The starting design is a 67-residue minibinder of three helices, two of which lie against its target, a bacterial YchJ-like middle NTF2-like domain-containing protein. All structures and binding outcomes here are computed predictions, not measurements.

Starting design: SEEEKILKEVRRKIEELFKEGYSPELAFSLVYKLLKDVIKDFPEEERKRLFKEFYKIMGEVVREFFQ

Target, possibly one domain of the full protein: MKNCYCSSDRPFADCCQLFLEGKAKPSTAEALMRSRYSAYVTVDVAYLLKTTHPSTRKLHNAETIENWAKSNSWQRLEIISIVDGGEKDKQGIVEFKVFYLDSESKPQIHHERSNFAKELGKWFFVDGKIIEIII

Predicted starting complex, target first:
Amino acid sequence: MKNCYCSSDRPFADCCQLFLEGKAKPSTAEALMRSRYSAYVTVDVAYLLKTTHPSTRKLHNAETIENWAKSNSWQRLEIISIVDGGEKDKQGIVEFKVFYLDSESKPQIHHERSNFAKELGKWFFVDGKIIEIII
Amino acid sequence: SEEEKILKEVRRKIEELFKEGYSPELAFSLVYKLLKDVIKDFPEEERKRLFKEFYKIMGEVVREFFQ
């Protein structure tokens, strides 16, 4: 039994796979964010679009998401901090780092603070900001 | 050439969005849509070439702007 890509130390079948297959829905912003990371690893573009808030969903492009997900070797997810986003909250903020190898096999770190909102009982990714910009 | 000019602007726009704090995937999505519209009337072979270069630029700009 394979551990989940999201680094939760649970089997994938008991963790993000349930969300990706629609057998359960994430109850927290963190759970949604972890499932979206697993969606990048498995190149589940439909899940990424479906879990993006309706107000921002149309800004995203399926072809670019697919290419980006496929071109990188996703290594690890690390949760840095969480503000709100619990089962009874309507909003949440998750700050995280994703470690990956790019298309030239060079190590990269994606550091982002993302906003999440709960609508009609479902958590959505709204938008995010990168934390570090190096010129 | 016109293609070189377009690709230079693609790179510049992605860099601009990174500086404004946009995540790479969102920045790429927005610039992809702009590129698609700008070149919609180009011959198919040129459009394919430009999108191939766009995908290459995506990786290059991330490597140049982030560790």

The binder's second helix runs along the target's Lys58 to Trp68 stretch. Its third helix also meets Trp68 and reaches across to the target's Asp102 and Glu104. In the loop before the second helix, binder Gly21 forms a backbone-to-backbone hydrogen bond with Ile130 on a target strand. Each variant is made from the best design so far, the baseline, and compared with it. Replaced residues always belong to the binder, and the residues they touch belong to the target.

Q: Glu25, in the second helix, hydrogen-bonds to His60 and touches Ile65, while Arg63, in the third, forms salt bridges with Asp102 and Glu104. What follows from changing Glu25 to Lys and Arg63 to Ile?

A: The pair is predicted to be very harmful. The binder can no longer be placed reliably. Isoleucine cannot form those salt bridges, a plausible cost, but the charge reversal at 25 may also contribute.

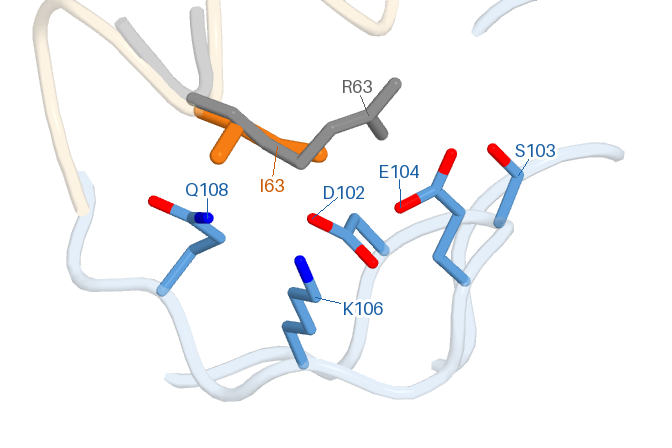
Arg63 to Ile, overlaid on the baseline pose near target Asp102 and Glu104, with the old side chain gray, the new one orange and target residues blue. Dashes in these pictures mark polar contacts in a single prediction; the text counts only contacts that most of the models share.

Q: Leu26, in the second helix, rests against Leu59 and His60, and the terminal Gln67 has no steady partner. What about Leu26 to Asn with Gln67 to Lys?

A: This variant is predicted to be very harmful, and no dependable binding position emerges. A polar amide probably substitutes poorly for leucine against Leu59, though that replacement is not tested alone.

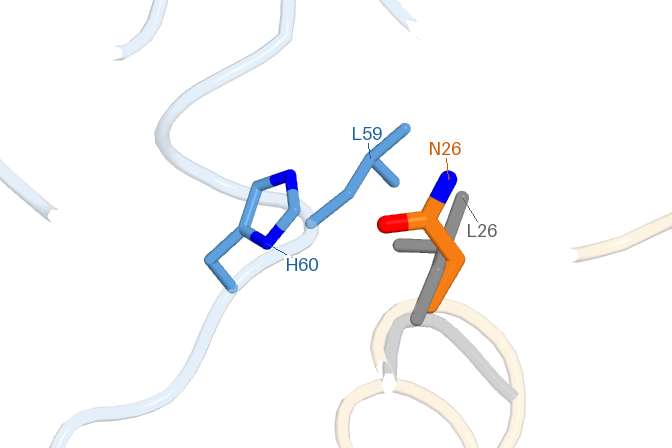
Leu26 to Asn beside target Leu59 and His60.

Q: Suppose we change Glu25 to Val, at the hydrogen bond to His60, and Tyr55 to Phe, where the third helix touches Asn67?

A: The combination is predicted to be helpful, and both replacements enter the baseline. Val25 nestles against Tyr40, Ile65 and Trp68, Phe55 meets Thr64 as well as Asn67, and binder Met58 gains Asn67. Nonpolar packing seems to repay the lost hydrogen bond, although the credit cannot be divided.

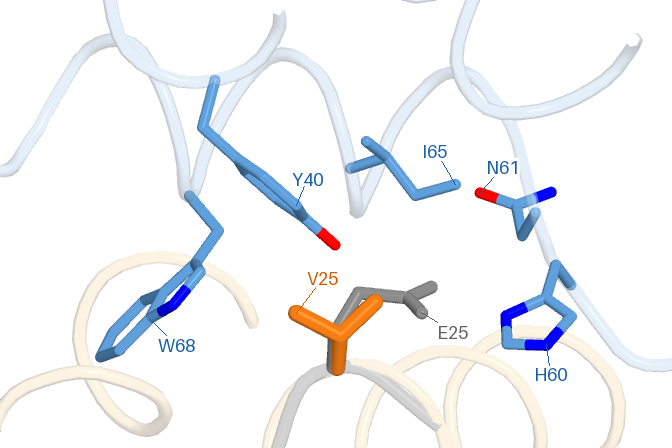
Glu25 to Val among target Tyr40, His60, Ile65 and Trp68.

Q: Phe18, in the first helix, grazes Ile130 and Glu132, while Phe55 covers Thr64 and Asn67. How do Phe18 to Leu and Phe55 to Asp fare?

A: They are predicted to be harmful. Leu18 still grazes Ile130, but Asp55 only brushes Asn67, and binder Phe54 leaves Thr64. A short, charged side chain probably cannot cover the target helix as the ring does.

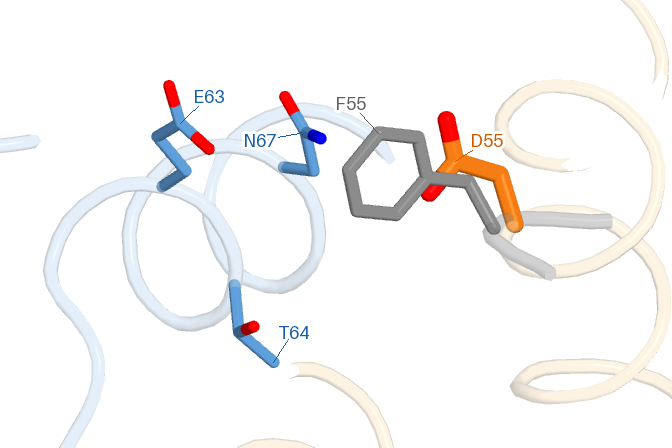
Phe55 to Asp near target Glu63, Thr64 and Asn67.

Q: Further along the third helix, Val62 leans on Trp68. What if we combine Val62 to Trp with Phe55 to His, over Thr64 and Asn67?

A: The effect is predicted to be strongly harmful. Trp62 keeps Trp68, reaches Ile130 and hydrogen-bonds to Tyr100, and binder Pro24 and Phe28 gain contacts. Yet His55 keeps only Asn67, and binder Ser29, Tyr32 and Phe54 lose their hold on Thr64. New contacts may come at the expense of better ones.

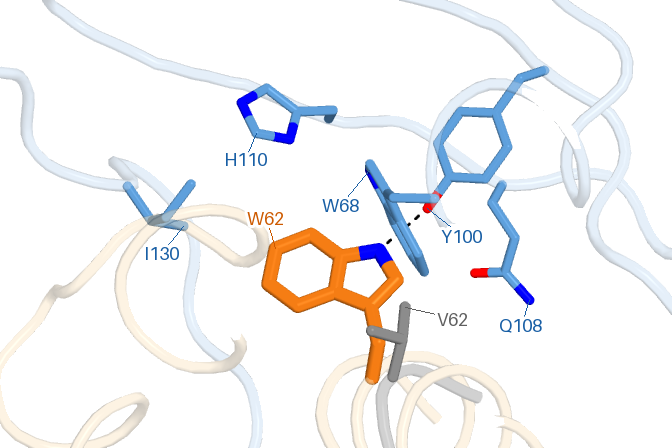
Val62 to Trp among target Trp68, Tyr100 and Ile130.

Q: Glu20, in the first helix, has a backbone hydrogen bond to Lys129. What happens with Glu20 to Lys and Phe55 to Tyr, which returns a hydroxyl to the ring over Thor64 and Asn67?

A: This is predicted to be harmful. Lys20 keeps the bond and binder Pro24 gains Ile130, but Tyr55 loses Thor64 and binder Met58 loses Asn67. The hydroxyl may shift the ring, or Lys20 may be repelled by Lys129.

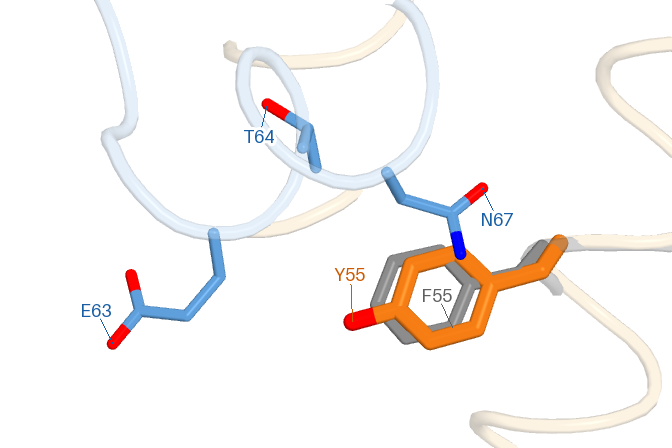
Phe55 to Tyr beside target Glu63, Thr64 and Asn67.

Q: The loop residue Ser23 skims His110, Glu112 and Ile130, and Val62 touches Trp68. What do Ser23 to Thr and Val62 to Thr do?

A: Together they are predicted to be helpful, and both are carried forward. Thr23 settles against Glu112, Gly128 and Ile130, while Thr62 keeps Trp68. Binder Met58 gains Thr64, and Glu20 loses its bond to Lys129. The extra methyl group at 23 plausibly fills a gap, though Thr62 may share the credit.

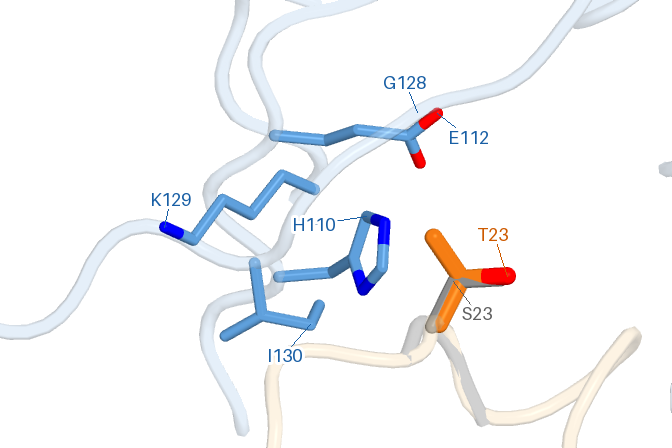
Ser23 to Thr near target Glu112, Gly128 and Ile130.

Q: Gly21 pairs with the backbone of Ile130, and Phe28, in the second helix, lies against Trp68. How about Gly21 to Arg with Phe28 to Ile?

A: The variant is predicted to be very harmful. Arg21 keeps the backbone bond and adds Lys129 and Ile133, while Ile28 touches Thor64 and Trp68. Elsewhere in the binder, Thr23 trades Gly128 for His110, Val25 loses Tyr40, and Ser29 loosens against Asn61. Removing the ring at 28 may unsettle its neighbours, but this pair cannot establish that.

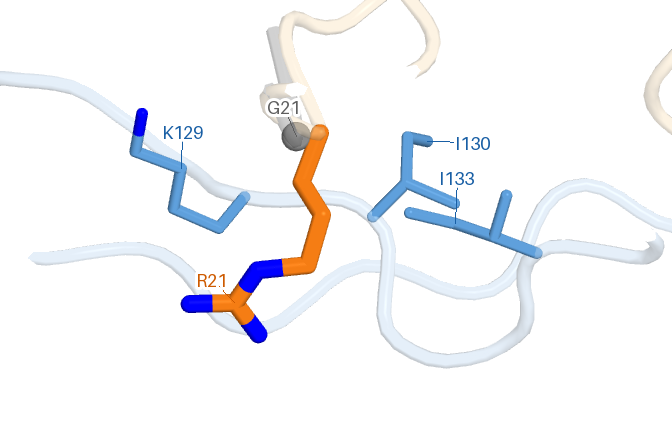
Gly21 to Arg near target Lys129, Ile130 and Ile133.

Q: Neither Glu20 nor the second helix's Leu34 now contacts the target steadily. What comes of Glu20 to Gln and Leu34 to Glu?

A: They are predicted to be harmless, with no real gain, so the baseline stays. Gln20 brushes Lys129, Glu34 finds no partner, and binder Phe54 slips off Thor64. Both replaced positions appear peripheral.

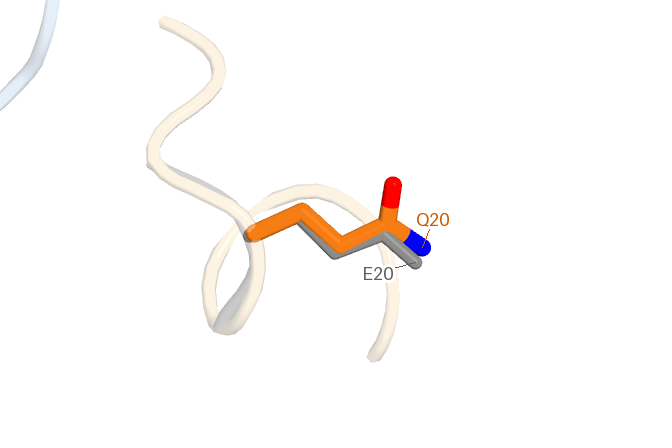
Glu20 to Gln, with no target residue near enough to draw.

Q: Lys33, in the second helix, hydrogen-bonds to the backbone of Lys58. What if Lys33 to Asn accompanies Glu20 to Gln?

A: This pairing is predicted to be harmful. Gln20 has no steady contact, Asn33 bonds to Asn61 instead, and binder Tyr32 gains a hydrogen bond to Glu63. Since the previous variant tolerates Gln20, the likely cause is that asparagine is too short to reach Lys58.

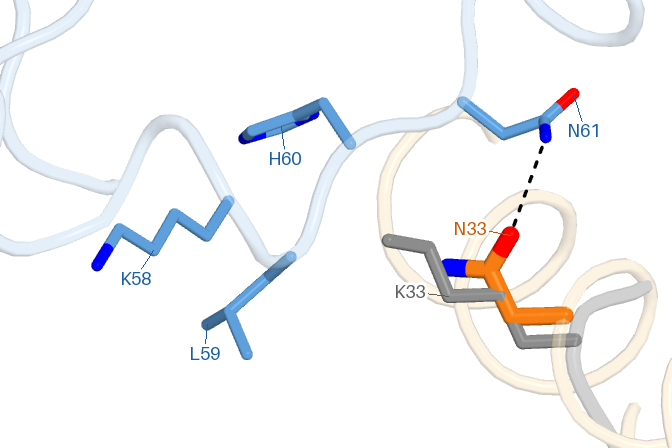
Lys33 to Asn near target Lys58 and Asn61.

Q: Gly59, in the third helix, just reaches Trp68. What would you expect from Gly59 to Ala with Gly21 to Arg, at the backbone bond to Ile130?

A: The change is predicted to be harmless and is not kept. Arg21 touches Lys129 and Ile133 and bonds further to the Ile130 backbone, while binder Thr23 loses Ile130. Ala59 only skims Trp68 and Ser103. This tolerance of Arg21 points toward Ile28 as the earlier problem.

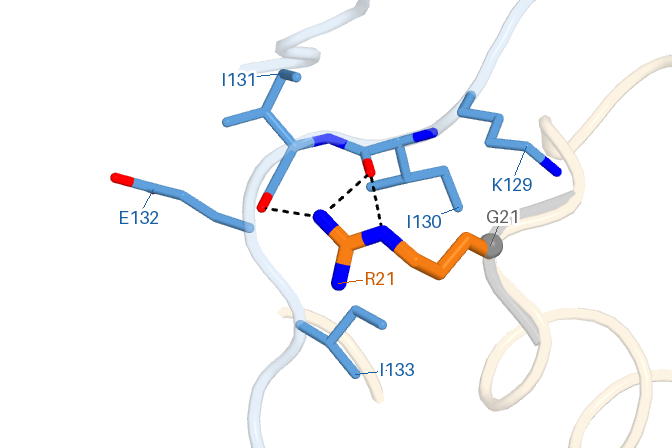
Gly21 to Arg alongside target Lys129 through Ile133.

Q: Gly21 and Lys33 hold the target backbone at Ile130 and Lys58, respectively. What about Gly21 to Arg together with Lys33 to Asn?

A: Combined, they are predicted to be very harmful, leaving the binder's placement uncertain. Asn33 is again the suspect, but there are no reliable contacts to explain the larger loss.

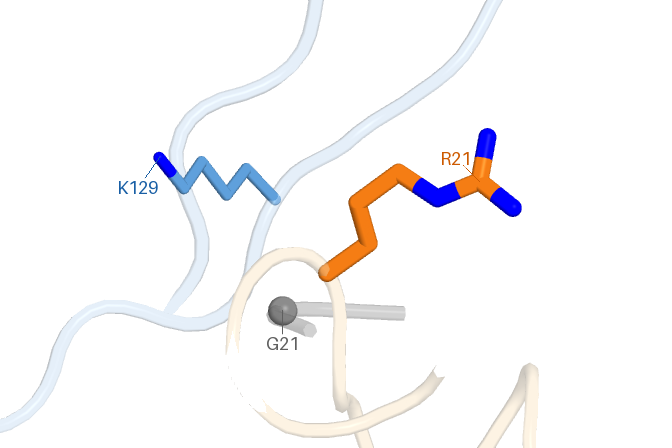
Gly21 to Arg, overlaid on the baseline pose beside target Lys129.

Q: Thr23 sits against Glu112, Gly128 and Ile130, and Phe28 against Trp68. How do Thr23 to Phe and Phe28 to Leu turn out?

A: The result is predicted to be severely harmful, with no trustworthy bound arrangement. A ring may be too large at 23, and leucine may cover Trp68 less well than phenylalanine. Either could be responsible.

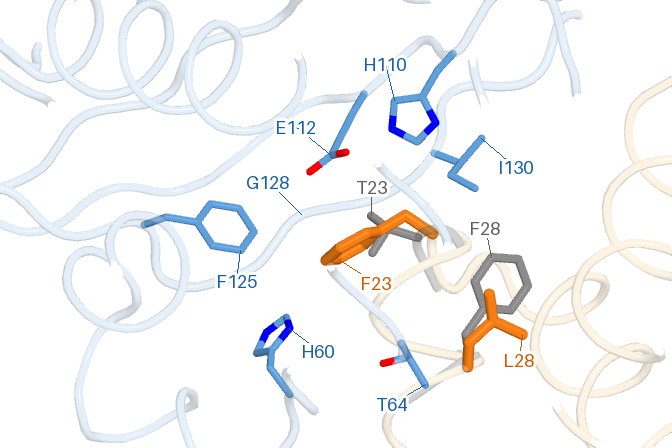
Thr23 to Phe and Phe28 to Leu near target Thr64, Glu112, Gly128 and Ile130.

Q: Lys5, in the first helix, has no lasting target contact. What if Lys5 to Glu joins Gly21 to Arg, opposite Ile130?

A: The variant is predicted to be harmless, and the baseline stands. Glu5 stays free, Arg21 touches Lys129 and Ile130 with added bonding to the latter's backbone, and binder Phe65 reaches Ile133. The contacts do not explain why nothing is gained.

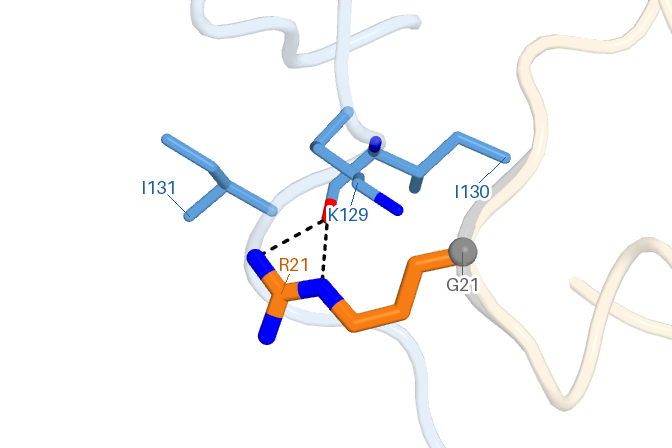
Gly21 to Arg beside target Lys129, Ile130 and Ile131.

Q: Asp37, in the second helix, also lacks a steady partner. What does Asp37 to Glu do alongside Gly21 to Arg, at the Ile130 backbone bond?

A: This is predicted to be harmless but no better, so neither replacement is kept. Glu37 remains unengaged, while Arg21 again meets Lys129 and the Ile130 backbone. The main-chain bond, which glycine also supplies, may be what matters at 21.

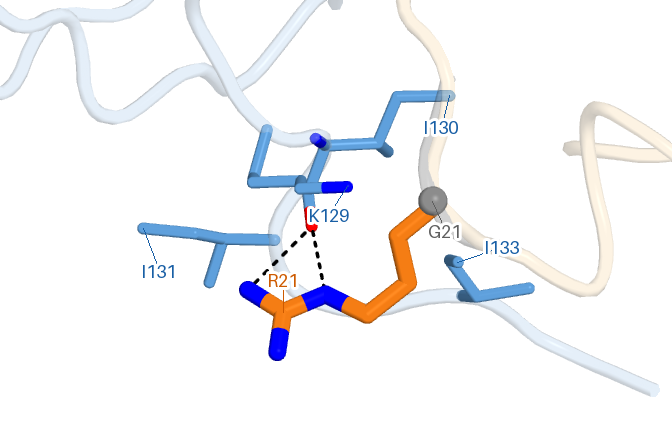
Gly21 to Arg with target Lys129, Ile130, Ile131 and Ile133.

Q: Ser29, in the second helix, tucks against His60 and Asn61, hydrogen-bonding to the Asn61 backbone and to Thr64. Phe54, in the third, also touches Thr64. What follows from Ser29 to Arg and Phe54 to His?

A: The pair is predicted to be very harmful, and no convincing complex forms in the model. Arginine probably cannot fit where serine does, although His54 may add to the damage.

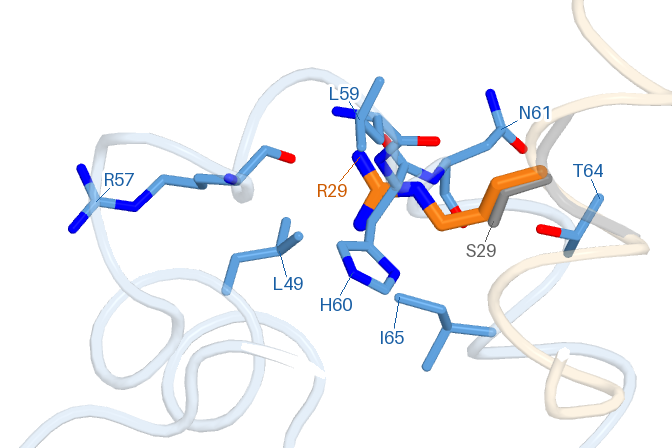
Ser29 to Arg, overlaid on the baseline pose among target His60, Asn61 and Thr64.

Q: Phe55 now spans Glu63, Thr64 and Asn67. What about Phe55 to Trp with Ser29 to Asn, at that same site by His60, Asn61 and Thr64?

A: These replacements are predicted to be strongly harmful. Trp55 keeps the same partners, and Asn29 bonds to His60 and the Asn61 backbone but no longer to Thor64. In the binder, Tyr32 gains a bond to Glu63, but Val25 loses Ile65, Leu26 loses His60 and Leu30 loses Leu59. Extra bulk at 29, perhaps also at 55, seems to lever the second helix away.

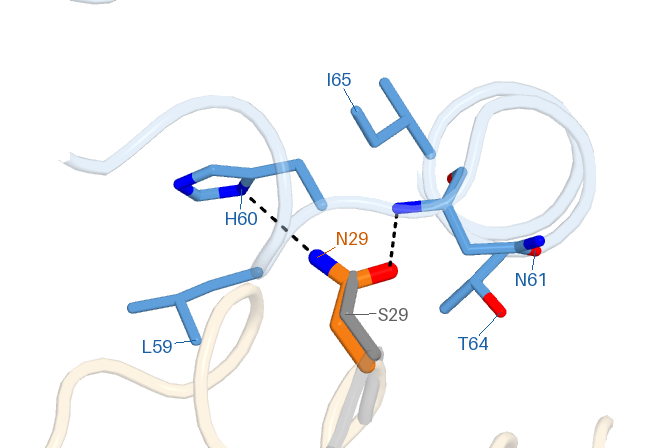
Ser29 to Asn among target Leu59, His60, Asn61, Thr64 and Ile65.

The best design overall carries Ser23 to Thr, Glu25 to Val, Tyr55 to Phe and Val62 to Thr. It is predicted to be far better than the start, with a confidently modelled interface.

Final design: SEEEKILKEVRRKIEELFKEGYTPVLAFSLVYKLLKDVIKDFPEEERKRLFKEFFKIMGEVTREFFQ

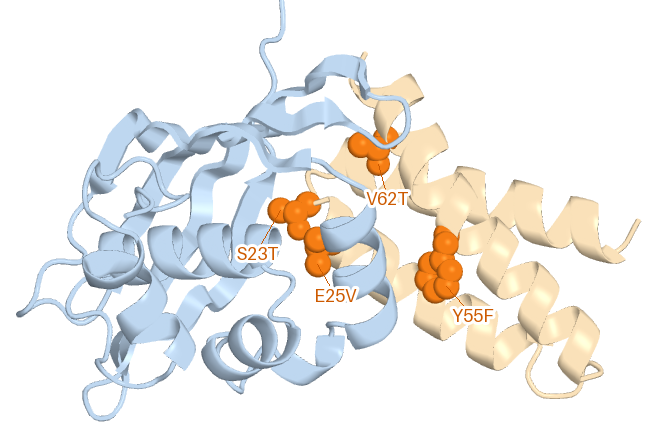
The final complex, with the target pale blue, the binder pale orange and side chains that differ from the start as orange spheres.

Against this target, the predictions favor a helix fitted closely along Lys58 to Trp68. On the binder, that means a compact nonpolar residue at 25 facing Tyr40, Ile65 and Trp68, leucines at 26 and 30 against Leu59, and phenylalanine at 28 on Trp68. A small hydrogen-bonding serine suits 29, and a lysine at 33 reaches the Lys58 backbone.

On the third helix, they favor phenylalanine at 55 over Thor64 and Asn67, Met58 and a modest side chain such as threonine at 62 against Trp68, and arginine at 63 for Asp102 and Glu104. In the loop, they favor threonine at 23 and a backbone bond from 21 to Ile130, with no advantage for arginine over glycine.

Because replacements come in pairs, these single-position preferences are inferences. The predictions argue against added bulk at 29, large rings at 23 or 62, a polar residue at 26, shortening 33, replacing the phenylalanine at 28 or 55, and removing the charge at 63. Extra contacts appear to be worth little when they loosen the fit around the target's His60, Thr64 and Trp68.